The target was a phosphoserine phosphatase from the Rhizobium/Agrobacterium group: MSHERHAMTALRRQETLRQAASFTTVCGHQRAQRGQKISAIKLAAFDVDGTILRGENICGCIARKLGRTVEMDGFELLRSRDEIAAGRETMLEWYAPFDRAALIGHLSELRLAPGVKEGFARLKEAGVKIALVSITWEFAVGWFASELGADYAVGTGWQEKGTIDHFWPEDKASYLSSLIAELSIDRDAVAAAGDSHGDIPMLNLASRSYFVGEHLPSELSHAKHLHNANIEEIVSDMLA

The starting design was a 68-residue minibinder: SRRNRILRRQARARARYDRSGDPADRRAYRRVFLSMSADDRRLYFAYVSEYREALLDDAFIDELFGSR

The site centred on target residues R68 to E83, a mostly helical stretch where V70, G74, F75, L77 and L78 offered nonpolar surface among the acidic E71, D73 and E83. Each round mutated the best design so far, called the incumbent. Every structure and binding outcome described here was computed, and none was measured.

## Round 1: R14F, D25A and R68D

Binder R14, in helix 1, lay against target V70 and formed a salt bridge with E71, while binder D25 and R68 had no lasting target contacts. Predicted affinity following R14F, D25A and R68D turned out far lower. The variant could not be placed reliably on the target, and no single mutation could be blamed.

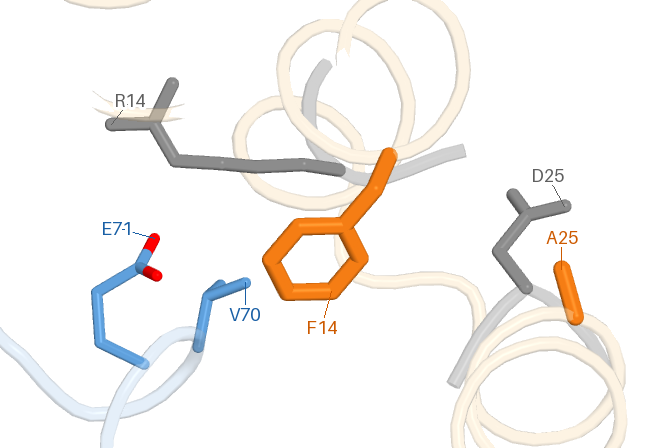
R14F and D25A on the incumbent's pose near target V70 and E71, with old side chains gray, new ones orange and target residues blue. Throughout, dashed lines are the polar contacts of just the one model drawn; some don't hold up in repeat predictions, and the text doesn't count them.

## Round 2: R68D

R68D alone reversed the charge of the binder's last residue, which had no steady partner on the target. The prediction marked it as strongly affinity-reducing. No dependable pose emerged. Added negative charge may be unwelcome near an acidic site, but the contacts offered no explanation. This mutation could have sufficed for the loss in round 1.

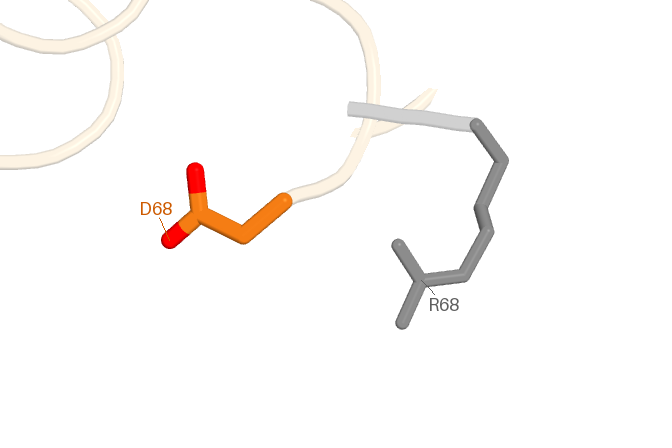
Binder R68D on the incumbent's pose, with no target residue close enough to draw.

## Round 3: Y29F

Binder Y29, in helix 2, rested on target V70, D73 and G74 and hydrogen-bonded to the V70 backbone. When Y29F was examined, the result was a predicted gain in binding, and it became the incumbent. F29 kept the packing without the hydrogen bond. The hydroxyl had perhaps cost more to strip of water than its bond repaid.

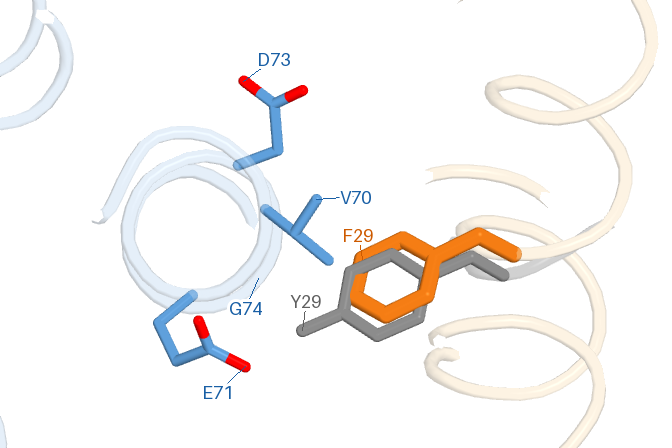
Y29F beside target V70, E71, D73 and G74.

## Round 4: L34M

The L34M variant replaced a branched helix 2 side chain, which touched target L77, with a longer, more flexible one. It was predicted to be much the weaker binder. Its placement was uncertain, so the cause could only be inferred: leucine's compact shape may have mattered more than hydrophobicity alone.

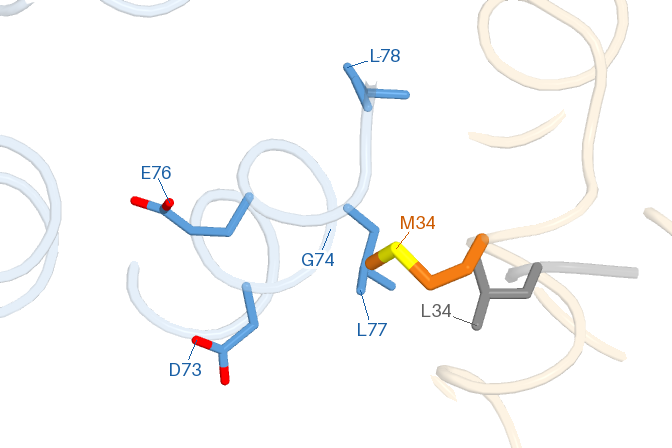
L34M on the incumbent's pose near target G74, L77 and L78.

## Round 5: Y17S

Binder Y17, in helix 1, contacted target V70 and hydrogen-bonded to D73. Computed affinity following Y17S was far lower, and no trustworthy complex resulted. Serine retained a hydroxyl but was probably too short either to reach D73 or to cover V70.

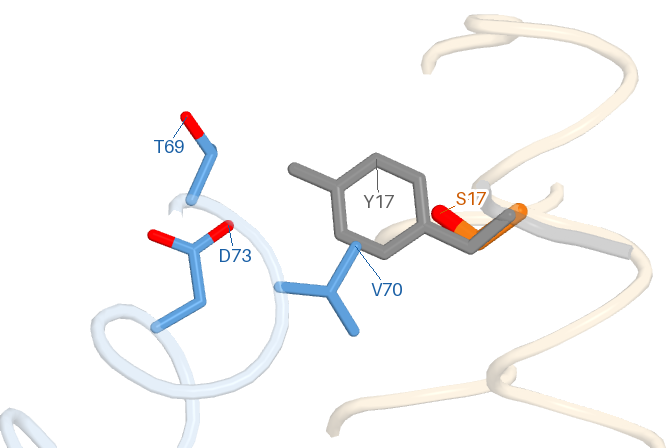
Y17S on the incumbent's pose near target T69, V70 and D73.

## Round 6: S20T

S20T added a methyl group to a helix 1 residue with no persistent target contact. The mutation was classed as sharply reducing predicted affinity, and the binding mode was unresolved. The contacts did not explain this, although a beta-branched side chain might have disturbed the end of the helix.

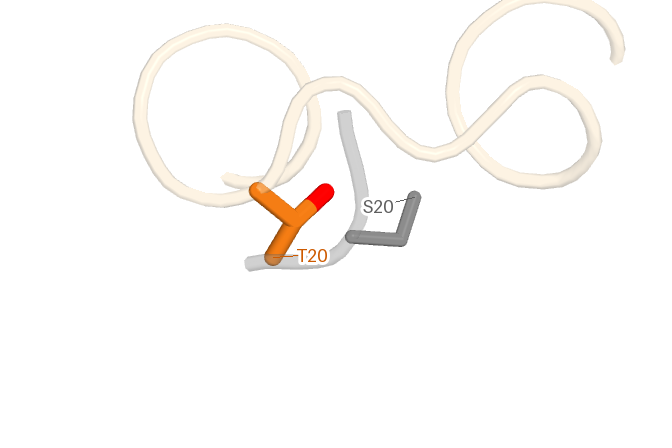
S20T on the incumbent's pose, with no target residue in drawing range.

## Round 7: F29I

F29I put an aliphatic side chain in place of the ring that lay over target V70, D73 and G74. Modelled binding showed a large loss relative to the incumbent, with no reliable pose. Glycine leaves a shallow patch on a helix, which a flat ring probably covered better than branched isoleucine could.

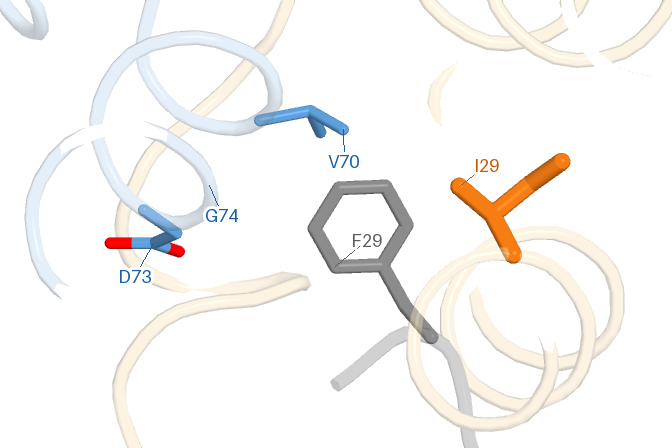
F29I with target V70, D73 and G74.

## Round 8: F29Y, A38E and F45L

F29Y restored the hydroxyl near target V70, D73 and G74, while A38E and F45L changed helix 3 residues that touched target E83 and F75, respectively. This variant was expected to bind far more weakly and had no well-defined position. Repulsion between binder E38 and target E83 was plausible, as was poorer packing, but the effects were not separated.

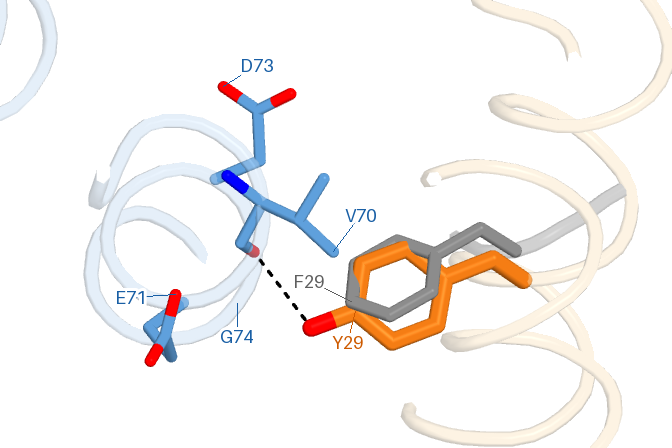
F29Y with target V70, E71, D73 and G74.

## Round 9: Y17R, R26K and F29H

All three binder positions met target D73: Y17 by a hydrogen bond, R26 by a salt bridge and F29 by packing. Both rings also touched V70. Predicted affinity following Y17R, R26K and F29H fell steeply. No credible arrangement was found. More polar side chains may have covered V70 and G74 poorly, though individual effects remained unknown.

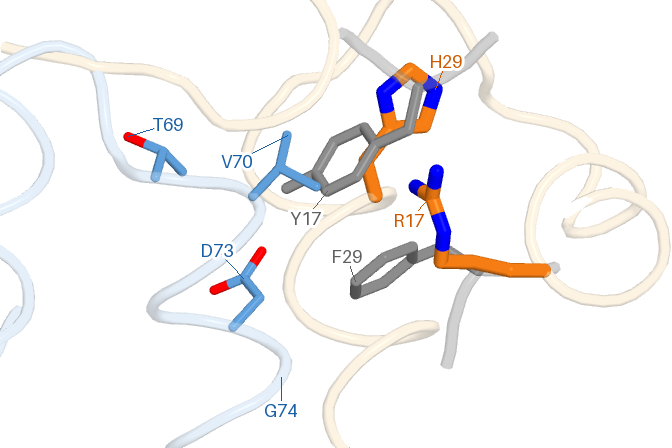
Y17R and F29H on the incumbent's pose near target T69, V70, D73 and G74.

## Round 10: R14Y, R26K and R30Q

Three binder arginines were replaced: R14, which met target V70 and E71; R26, which paired with D73; and R30, which leaned on L77. Together, R14Y, R26K and R30Q were predicted to be affinity-enhancing, and all were carried forward.

The binder shifted on the target. Y14 packed against V70 and D73 and hydrogen-bonded to D73, while binder Y17 gave up its contacts with both. K26 had no steady partner, and Q30 stayed on L77. Binder F29 left V70 and reached L77, and F45 gained contacts with E71 and G74. Y14 appeared to inherit the role of Y17, but the credit belonged to the mutations as a set.

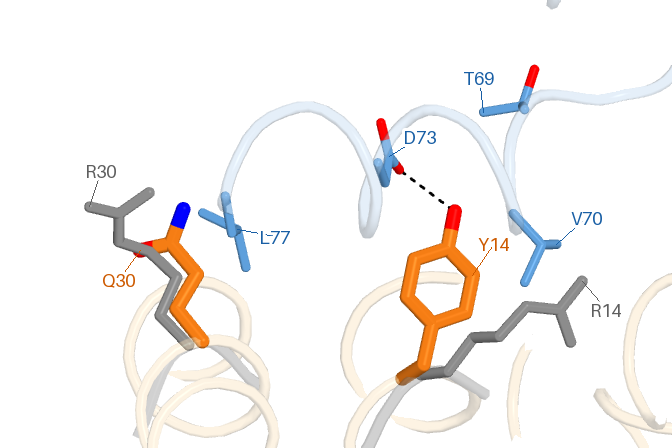
R14Y and R30Q near target T69, V70, D73 and L77, with the old binder laid onto the new pose.

## Round 11: R41P

Binder R41, in helix 3, formed a salt bridge with target E83. For R41P, the computed result was a large loss of binding, and the complex could not be modelled with confidence. Proline removed the positive charge and, lacking a backbone amide hydrogen, may also have distorted the helix.

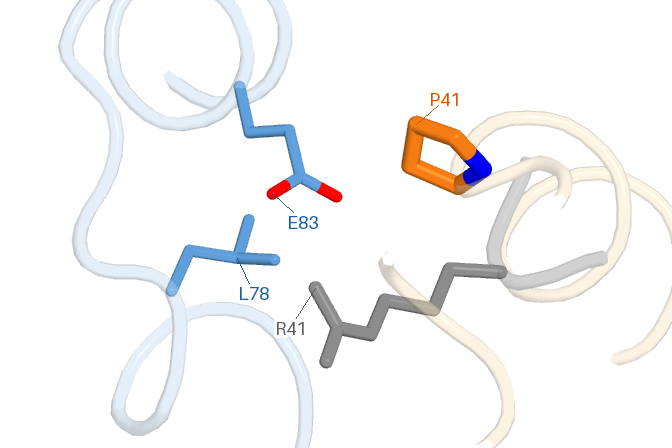
R41P on the incumbent's pose near target L78 and E83.

## Round 12: L34F

The L34F variant was built from an incumbent in which L34 only grazed target L77. It was by far the weaker binder in the prediction. F34 reached target R79, so a new contact was no guarantee of improvement. As with methionine, the larger reach may have fitted poorly in a space suited to leucine.

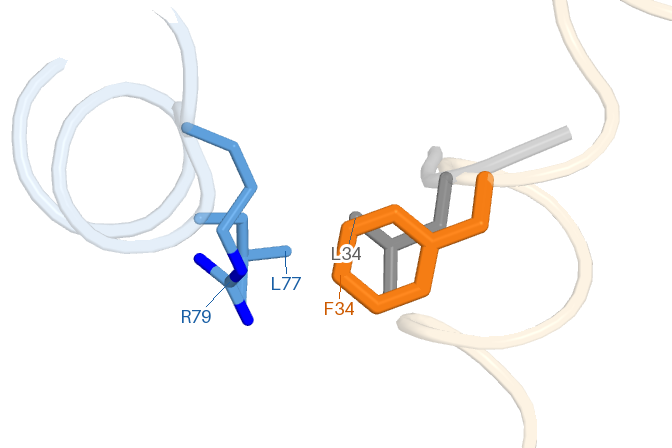
L34F with target L77 and R79.

## Round 13: R41A

R41A removed the binder's salt bridge to target E83 using a residue that favors helices. Predicted affinity turned out far lower, with no secure placement. Helix distortion was therefore unlikely to be the whole story for proline, and the arginine side chain itself seemed to matter.

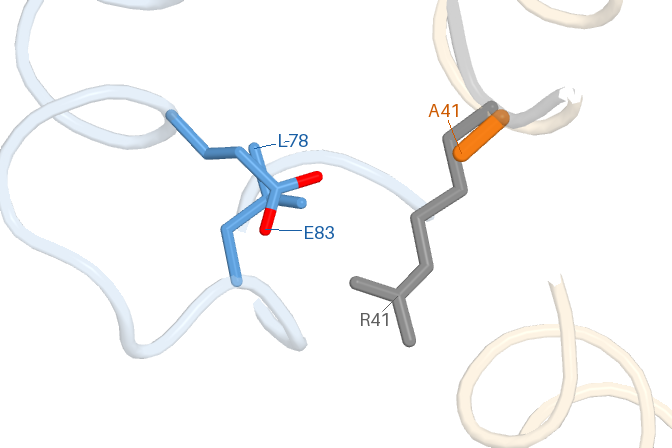
R41A on the incumbent's pose beside target L78 and E83.

## Round 14: F45L

Binder F45 spread across target E71, G74, F75 and L78. Tested alone, F45L was computed to be strongly affinity-reducing. L45 still touched E71 and F75 but no longer met G74 or L78, suggesting that leucine lacked the breadth to fill this patch.

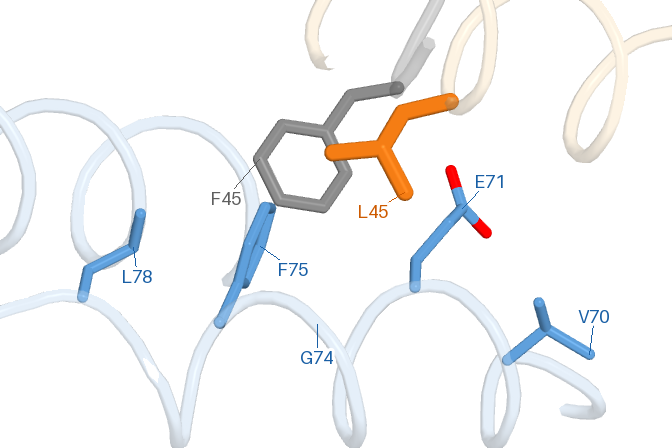
F45L among target V70, E71, G74, F75 and L78.

## Round 15: E50R

E50R reversed a charge in helix 3, at a position with no regular target contact. The result was a gain in predicted binding, and the variant became the incumbent. R50 made no steady contact either, but binder R52 gained a salt bridge with target E71. The benefit was probably indirect, perhaps because removing a nearby carboxylate freed R52 to face the target.

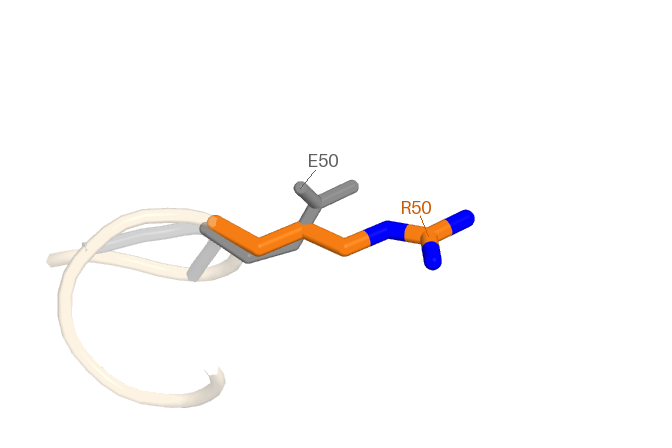
E50R, with no target residue near enough to show.

## Round 16: F45M

The F45M variant exchanged the ring lying on target E71, G74 and F75 for a flexible chain. It was modelled as a much weaker binder. M45 retained E71 and F75 but lost G74, binder A38 parted from target E83, and the bridge from binder R52 to E71 disappeared. Like leucine, methionine seemed unable to replace a broad aromatic face.

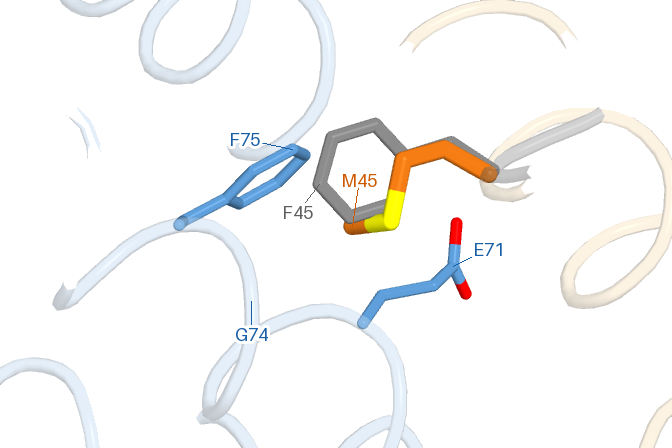
F45M with target E71, G74 and F75.

## Round 17: D25I

Binder D25, early in helix 2, had no consistent contact with the target. Expected affinity following D25I was far lower, and the pose was indeterminate. Interface contacts gave no reason. Aspartate often stabilizes the first turn of a helix, so the cost may have fallen on the binder's own fold.

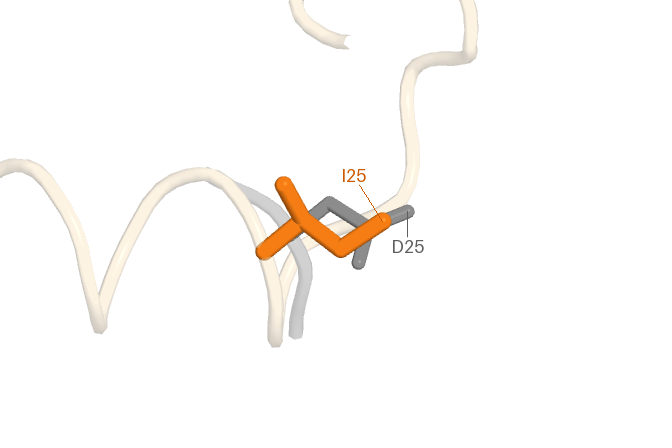
D25I on the incumbent's pose, with no target residue close enough to appear.

## Round 18: R41H

R41H placed a shorter, mostly neutral side chain where the binder had paired with target E83. It was predicted to be affinity-reducing, though less severely than proline or alanine had been. H41 hydrogen-bonded to E83 and rested against target L78, which probably made up for part of the lost salt bridge.

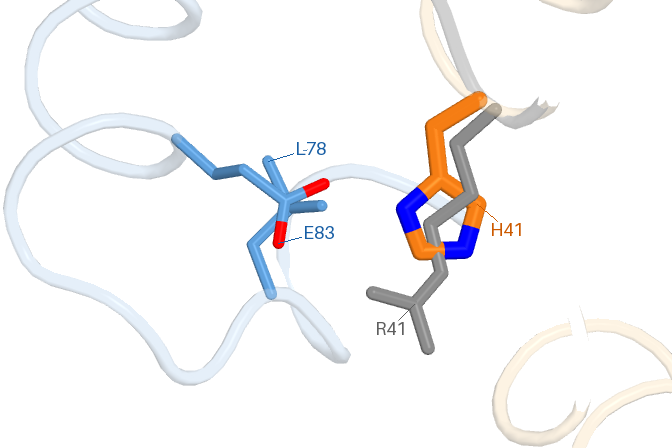
R41H with target L78 and E83.

## What the predictions favored

The best design came from round 15 and carried R14Y, R26K, Y29F, R30Q and E50R: SRRNRILRRQARAYARYDRSGDPADKRAFQRVFLSMSADDRRLYFAYVSRYREALLDDAFIDELFGSR

Its interface was modelled with confidence, and its predicted binding was far better than that of the starting design.

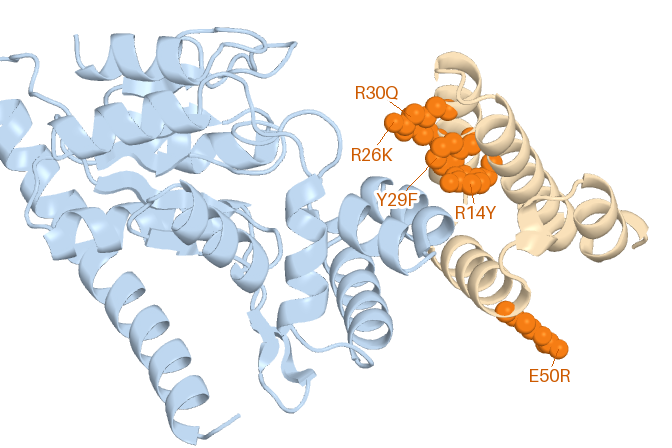
The whole final complex, with the target pale blue, the binder pale orange and side chains that differ from the start as orange spheres.

The predictions favored an aromatic centre over the target's nonpolar strip, with binder F29 on L77, F33 on G74, L77 and L78, and F45 on E71, G74 and F75. Phenylalanine outranked every alternative tried at positions 29 and 45, whereas F33 was never varied. Binder Q30, A38 and V48 added packing around this centre.

The target's acidic residues were best met by hydrogen-bond donors and long cationic side chains: binder Y14 for D73, R41 for E83 and R52 for E71. R52 also bonded to the backbone of target G67, despite lying close to the like charge of target R68. Of these three binder positions, only 41 was tested by single mutations.

The predictions argued against aliphatic replacements for the rings at 29 and 45, shorter side chains at 41, and methionine or phenylalanine at 34. In the earlier pose, they also disfavored trimming Y17 to serine. Positions without target contacts were not free to vary: arginine was preferred to glutamate at 50, but S20T, D25I and R68D in the binder each carried a large predicted cost.